A nanobody against LuxU, one mutant at a time

A lone glutamate was the only charged residue at this site, a mostly helical surface of leucines, phenylalanines and other nonpolar side chains mixed with a few polar ones. The target was LuxU, a phosphorelay protein from Vibrio, and the binder was a 115-residue nanobody. Structures and outcomes alike were computed, with the effect of each swap inferred from a predicted interface and never measured.

Target sequence: MAESYLELTKLEQLKVQVGEAMFPTLLGLFKQELNEYREQLVGGDAEQIGRICHAIKGSAPSFGAKPLTQLATEMDLLFKSGRKEELQQQVPQLLEMLSNTEQGVNKLL

Starting nanobody: EVQLVESGGGLVQAGESLRLSCAASGSIEDALLLGWYRQPPGKQREGVAAIFLRRRLWYAESVKGRFAISKANAKNTVYLQMNSLRPEDTAVYYCKVGRSDGAYWGQGTQVTVSS

A model of the two together, with the target as the first chain:
Amino acid sequence: MAESYLELTKLEQLKVQVGEAMFPTLLGLFKQELNEYREQLVGGDAEQIGRICHAIKGSAPSFGAKPLTQLATEMDLLFKSGRKEELQQQVPQLLEMLSNTEQGVNKLL
Amino acid sequence: EVQLVESGGGLVQAGESLRLSCAASGSIEDALLLGWYRQPPGKQREGVAAIFLRRRLWYAESVKGRFAISKANAKNTVYLQMNSLRPEDTAVYYCKVGRSDGAYWGQGTQVTVSS
């Protein structure tokens, strides 16, 4: 059964490139990043939210985290368009997506 | 296919520094793993330092603060600066490059640190 928050084909490609010995280390780093983003989003202003969304766009695609990447991309656009109230309203959805993506990573560890 | 050649190993005294180089016959710019591993005498190969996803640095706890990994994309070369060397750093050091077309290993370079 395919993992809905993580694209397995992308993860297999990543594992081939980094090797089986280092793949769990890399997943652990990604998991820690996801958790740190959740912590930083609590009480964060629009600038902080925008920086986090930009960081997610840069790193999450390599892990096959497609739903997280799509949401972060939409929110980054809201930030860059100056739509700060709409950006803030999406934070609960982003927090949930980060948690679900982290749970997907945990099943691989 | 990419070939990797390590250089810069040798015999040094504890406290000294060495800089290892890993020259690749192909591009390393888009590699998702640039790594250094070592195999101490009688032990299994272990990870030492890596650049993941072109920018994420990782170090084994035993070398954090003493070793630094870097790269020069234009030279297709990965480096490992090893400072404050200790006898337990004695090992054969290997570089590894993970690209979309495969994972590649060097033949290794010996580092020996005497007390």

Numbering runs sequentially along each chain, with no antibody scheme. Swapped residues always belong to the binder, and the partners they touch belong to the target.

In the starting model, the binder's CDR2 loop laid F52, L53 and W58 on the target's nonpolar patch around M22 and L26, while its R56 paired with that glutamate, E33. The binder's L32 and L33 in CDR1, Y37 in the framework and K96 in CDR3 met the target's Q17, V18 and M22. This design was the first running best.

The first mutant combined A50I, R56N and A103I. R56 had formed the salt bridge to the target's E33, while A50 grazed M22 and A103 grazed Q17. It was predicted to bind worse, and no reliable pose emerged. Asparagine is short and neutral, so it probably could neither keep the bridge nor offer much in its place.

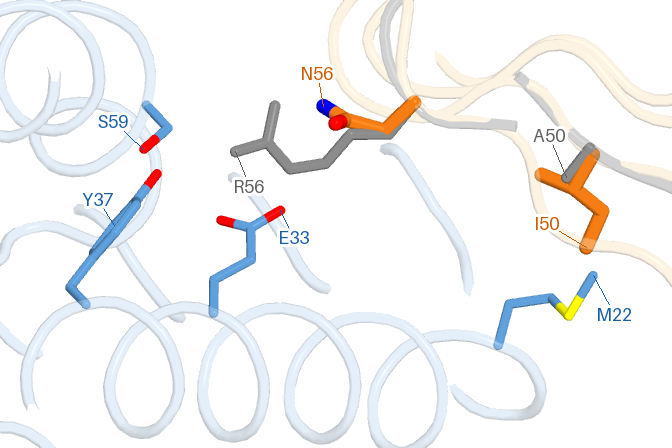
R56N and A50I laid onto the earlier pose near the target's M22, E33 and S59, with old side chains gray, new ones orange and target residues blue. Throughout, dashed lines are the polar contacts of just the one model drawn; the text counts only contacts that most of the models share.

Next came L32I, G98S and S100T, all around the target's Q17, which L32 rested against and the other two only brushed. The set was predicted to be damaging, and the binder's placement became uncertain. Each swap added bulk close to the backbone, which may have crowded the loops.

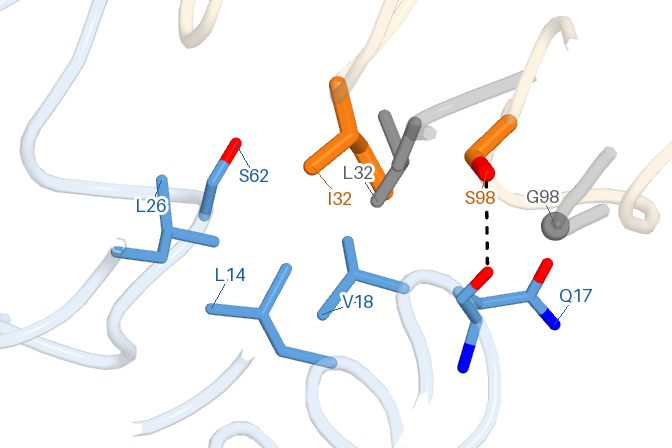
L32I and G98S near the target's L14, Q17 and V18.

L33N replaced a leucine lying against the target's V18, and R99Y an arginine at the fringe of Q17. This pair was predicted to bind worse, with no trustworthy pose. A polar amide is a poor partner for valine, which makes N33 a plausible cause.

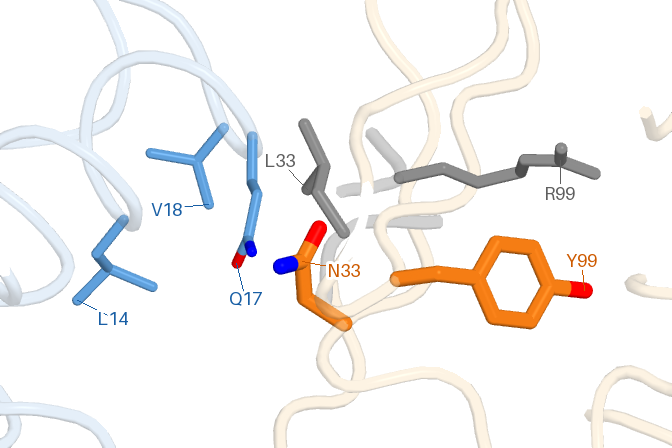
L33N and R99Y near the target's Q17 and V18.

F52Y was paired with G98E. F52 spread across the target's V18, M22, T25, L26 and L29, whereas G98 hardly reached Q17. The prediction was for worse binding, and the complex was left ill defined. Tyrosine may have buried a hydroxyl among nonpolar side chains, though the new charge at 98 could also have mattered.

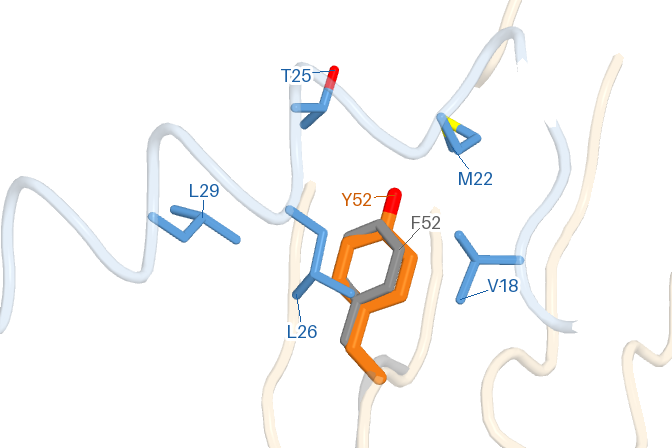
F52Y laid onto the earlier pose among the target's V18, M22, T25, L26 and L29.

The following mutant carried L32M, L53Y and G98R. L32 leaned on the target's Q17, G98 skimmed it, and L53 sat against L26 and F63. Together the swaps were predicted to be damaging. There was no dependable pose to inspect, but an aromatic ring may have been too large for the leucine's place.

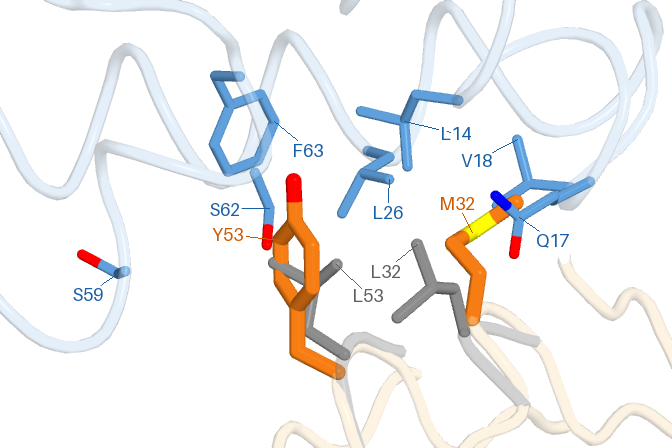
L53Y and L32M laid onto the earlier pose near the target's Q17, L26 and F63.

L32K and R55H changed the leucine on the target's Q17 and an arginine that just reached G58 and S59. The mutant was predicted to bind better and became the running best. K32 still lay against Q17, as lysine's hydrocarbon stem allows, and H55 had no steady partner. These contacts did not explain the gain.

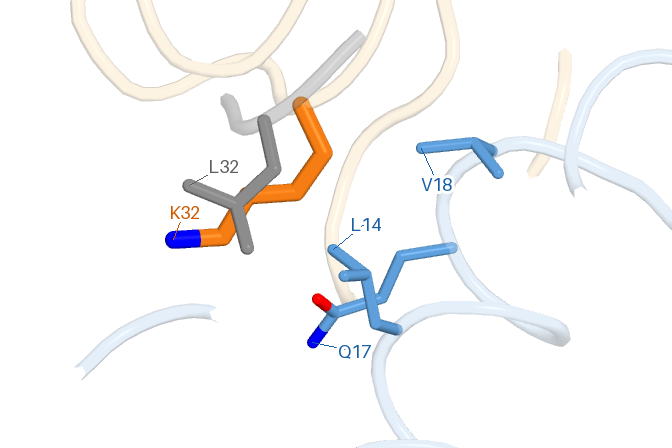
L32K beside the target's L14, Q17 and V18.

L53M and R56A came next. L53 touched the target's L26 and F63, and R56 now rested on F63 as well as bridging to E33. Binding was predicted to be far worse, without a credible pose. Alanine presumably gave up both the charge pairing and the packing.

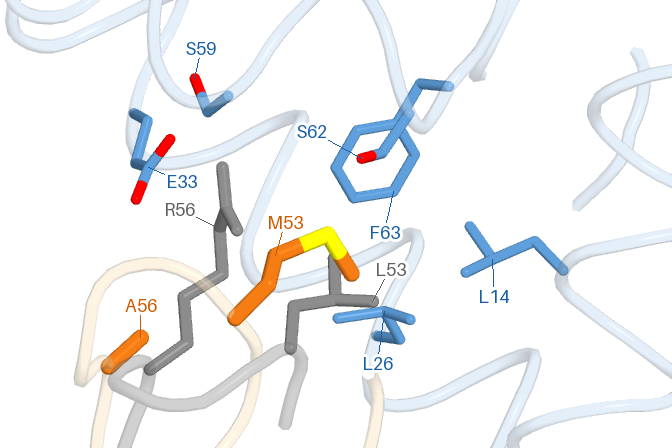
L53M and R56A near the target's L26, E33 and F63.

The same two residues, with the same partners, were then changed by L53T and R56M. This pair was predicted to be advantageous and was carried forward. T53 kept only the target's F63, while M56 settled against L29, F30 and F63. The binder's H55 now hydrogen-bonded to E33 and touched S59, K32 gained L14, and F52 lost T25. The salt bridge was thus dispensable here, probably because methionine supplied nonpolar packing while histidine took over the glutamate.

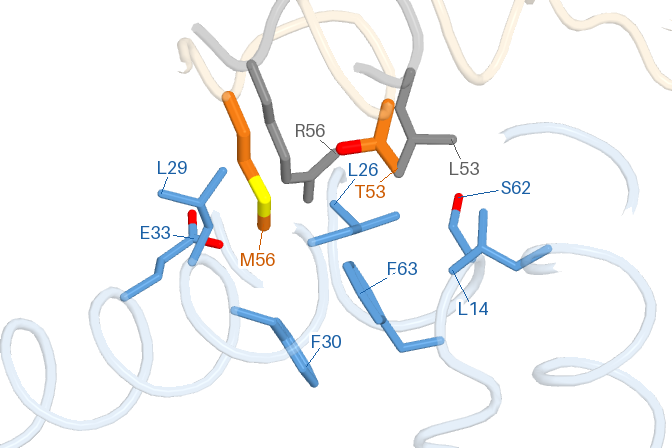
R56M and L53T among the target's L29, F30, E33 and F63.

L33Y and R99Q altered the leucine on the target's V18 and the arginine at the edge of Q17. The result was predicted to bind far worse. Y33 still met V18 and Q99 still brushed Q17, so the contacts offered no explanation.

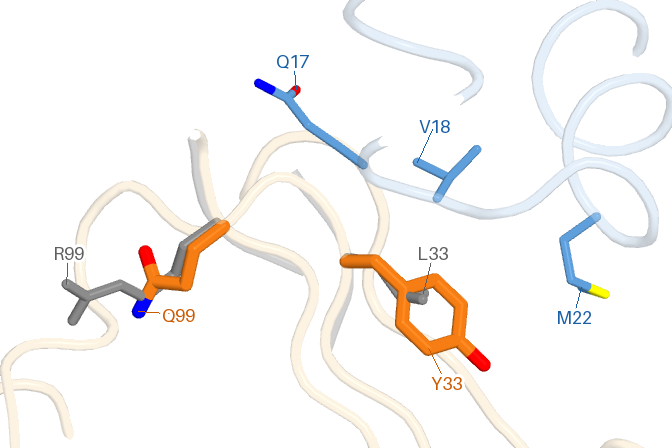
L33Y and R99Q near the target's Q17, V18 and M22.

T53E and M56I replaced the threonine on the target's F63 and the methionine on L29, F30 and F63. They were predicted to be severely damaging, and the pose became unreliable. Glutamate likely put a charge against a nonpolar surface, and branched isoleucine may have lacked methionine's reach.

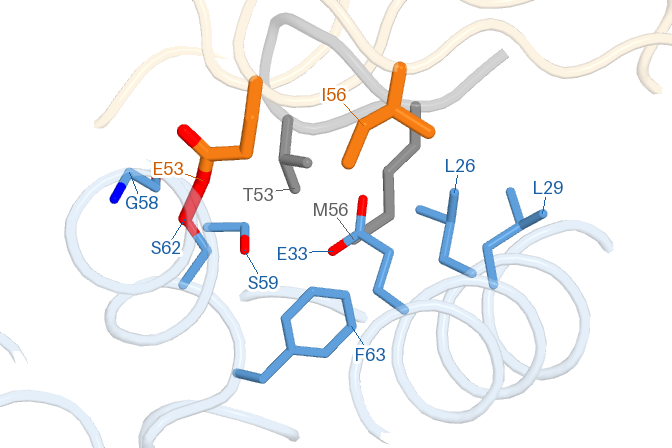
M56I and T53E near the target's L29, E33 and F63.

In the mutant with L33G and F52L, both old residues had touched the target's V18, and F52 also covered M22, L26 and L29. Far worse binding was predicted, with no settled placement. Both swaps removed nonpolar bulk, probably leaving the patch poorly covered.

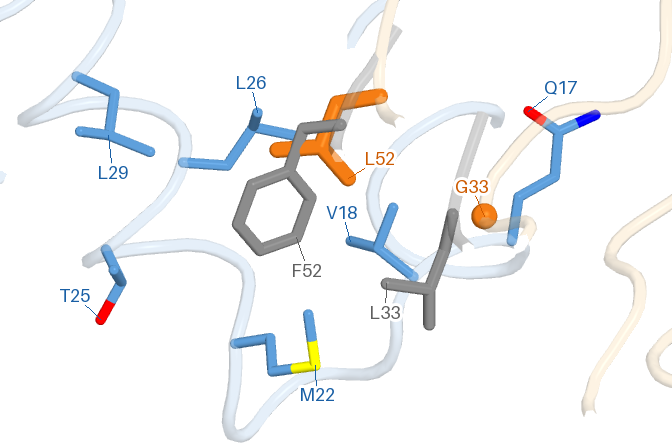
F52L and L33G near the target's V18, M22, L26 and L29.

T53L restored the original leucine in place of a threonine on the target's F63. It came with D101G and G102R, at CDR3 positions that had no steady partner. The trio was predicted to bind better and became the running best. L53 lay against S62 and F63, the backbone of G101 hydrogen-bonded to Q17, and R102 grazed Q17. The binder's K96 regained its hydrogen bond to the V18 backbone, while H55 left S59. Fuller packing and a more pliable CDR3 may both have helped.

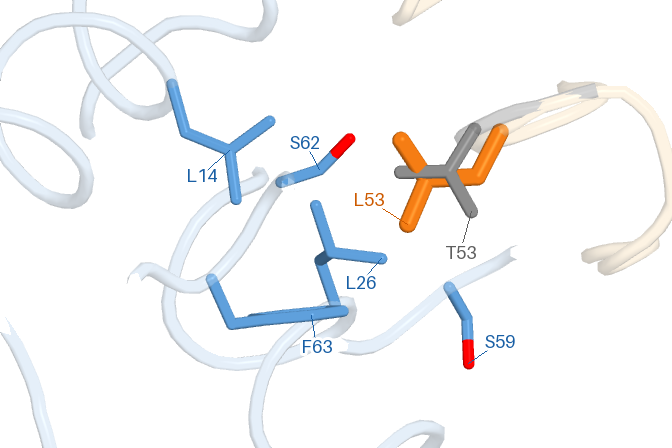
T53L near the target's L26, S62 and F63.

K32Y, L53I and G98P followed. By now K32 touched the target's L14 and Q17 and hydrogen-bonded to S62, L53 lay on S62 and F63, and G98 skirted Q17. The mutant was predicted to bind far worse, and no convincing pose remained. Tyrosine may have fitted the lysine's place badly, or proline may have distorted CDR3. Every mutant that replaced G98 had fared worse, though always with other swaps present.

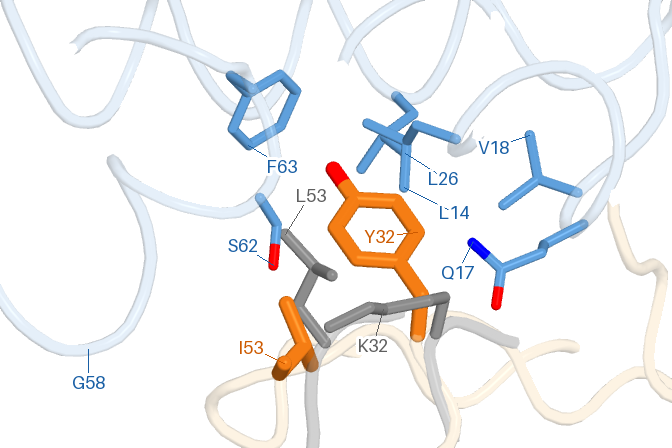
K32Y and L53I laid onto the earlier pose near the target's L14, Q17, S62 and F63.

F52L was then combined with L57I. F52 covered the target's V18, M22, L26 and L29, and L57 only just reached L29. The pair was predicted to be strongly damaging. L52 kept V18, M22 and L26, but neither new residue held L29, although the binder's L53 picked up L26. Leucine seemed too small to span the patch as the ring had.

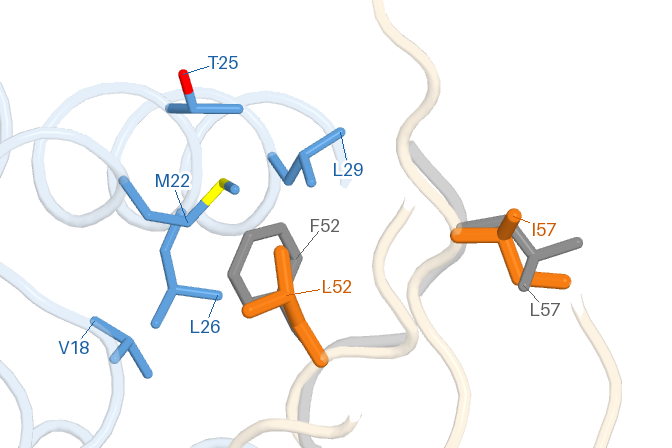
F52L and L57I near the target's V18, M22, L26 and L29.

L33T, S100V and G101S changed the leucine on the target's V18 and two residues whose backbones now hydrogen-bonded to Q17. Predicted binding was far worse, and the pose was in doubt. Threonine offers less nonpolar surface, and bulkier CDR3 residues may have bent the backbone away from the glutamine.

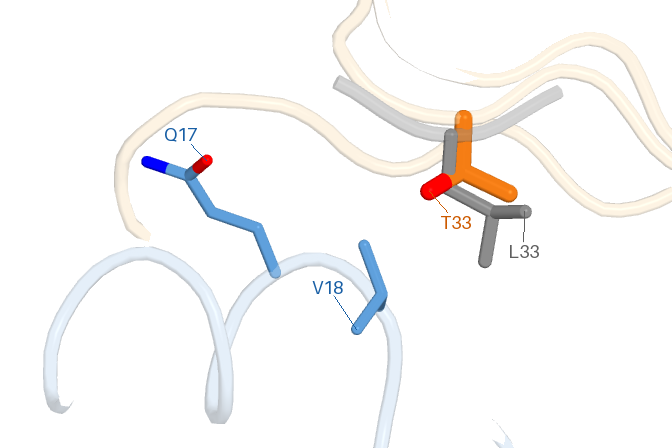
L33T beside the target's Q17 and V18.

Another mutant joined A50G, R99Y and S100L. A50 grazed the target's M22, R99 grazed Q17, and S100 bonded to Q17 through its backbone. This one was predicted to bind far worse. G50 and Y99 stayed marginal, and L100 had no steady contact. The binder's K32 lost L14 and Q17, and F52 lost L29. New contacts from its Y37 to the V18 backbone, L53 to S59 and M56 to L26 suggested a shifted binder with a looser hold on Q17.

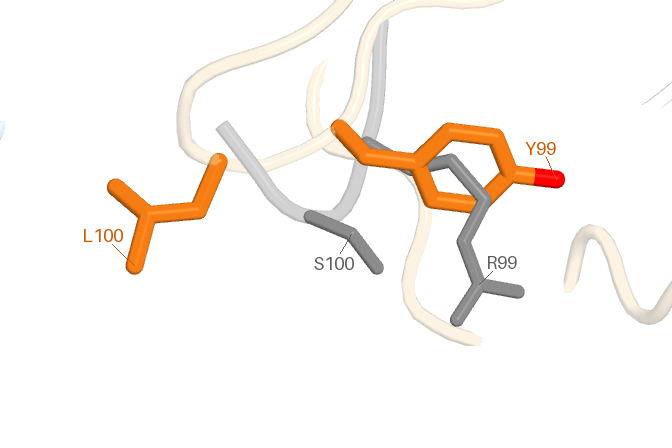
R99Y and S100L, with the old binder laid onto the new pose and no target residue close enough to draw.

F52L also appeared with L57A and R102I. F52 spanned the target's patch from V18 to L29, while L57 brushed L29 and R102 brushed Q17. These swaps were predicted to be highly damaging and gave no reliable pose. All three mutants containing F52L had fared far worse, which pointed to the lost ring without isolating it.

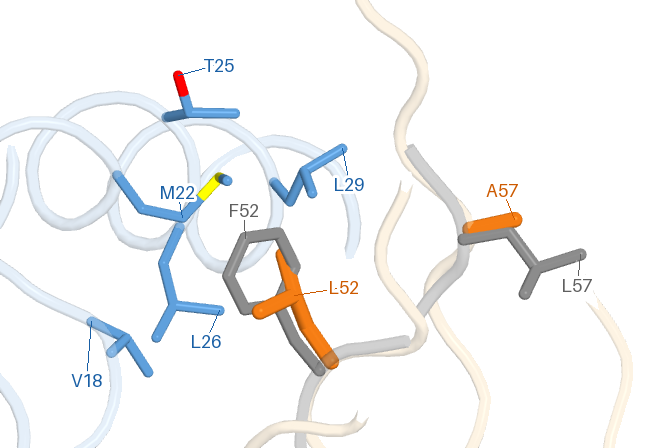
F52L and L57A near the target's V18, M22, L26 and L29.

L33M, R54G and R99L replaced the leucine on the target's V18, an arginine with no steady partner, and the arginine grazing Q17. The combination was predicted to be advantageous and took over as the running best. M33 reached M22 as well as V18, the backbone of L99 hydrogen-bonded to Q17, and G54 stayed out of contact. A long, flexible, nonpolar side chain plausibly suited position 33, though the credit could not be divided.

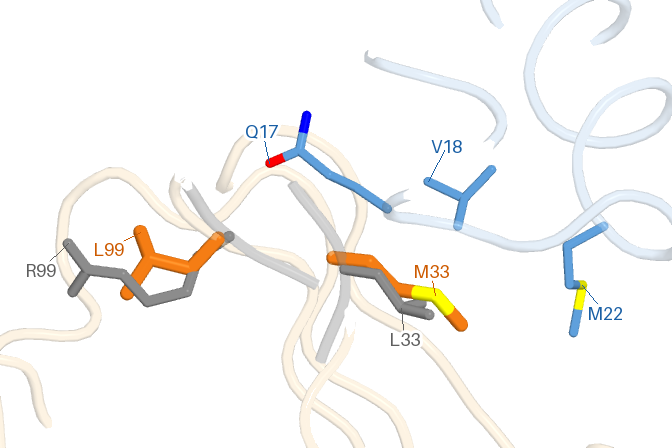
L33M and R99L near the target's Q17, V18 and M22.

L99S and G101N altered two residues whose backbones bonded to the target's Q17. The mutant was predicted to bind worse. Both hydrogen bonds disappeared, leaving S99 brushing Q17 and N101 brushing Q13, V16 and Q17. The side chains probably mattered by setting the loop's shape.

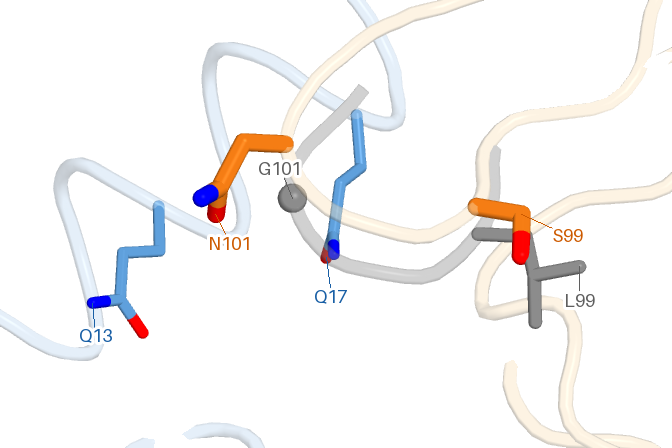
G101N and L99S near the target's Q13 and Q17.

The overall best was therefore the mutant that introduced L33M, R54G and R99L, and it also carried L32K, R55H, R56M, D101G and G102R. It was predicted to bind far better than the start, with a confidently modelled interface.

Final nanobody: EVQLVESGGGLVQAGESLRLSCAASGSIEDAKMLGWYRQPPGKQREGVAAIFLGHMLWYAESVKGRFAISKANAKNTVYLQMNSLRPEDTAVYYCKVGLSGRAYWGQGTQVTVSS

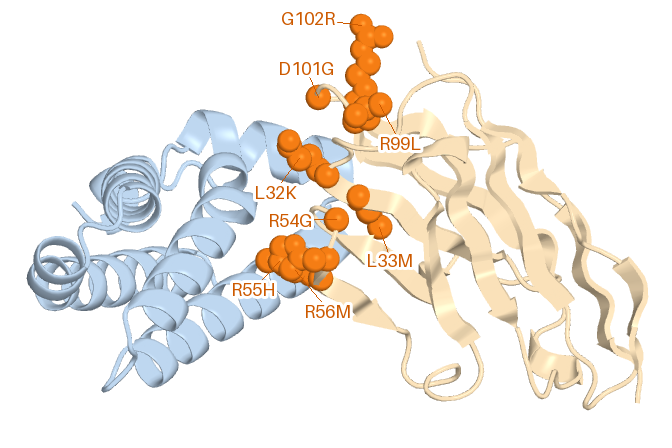
The whole final complex, with the target pale blue, the binder pale orange and side chains that differ from the start as orange spheres.

Because swaps always came in groups, the lessons are inferences. The predictions favored broad nonpolar cover of the target's V18, M22, L26, L29, F30 and F63. On the binder, that meant phenylalanine at 52, flexible methionines at 33 and 56, and leucine at 53, where threonine also served. The untested W58 lay over the target's M22 and T25.

At the polar edges, the predictions favored the binder's H55 hydrogen-bonding to the target's E33, and its K32 lying along L14 and Q17. They also favored a CDR3 that offered the backbones of L99, S100 and G101 to Q17, with K96 bonding to the V18 backbone. The swaps to avoid, on the same computed evidence, were leucine or tyrosine at 52, small, polar or aromatic residues at 33, short or branched ones at 56, a negative charge or ring at 53, and added bulk at 98, 100 or 101.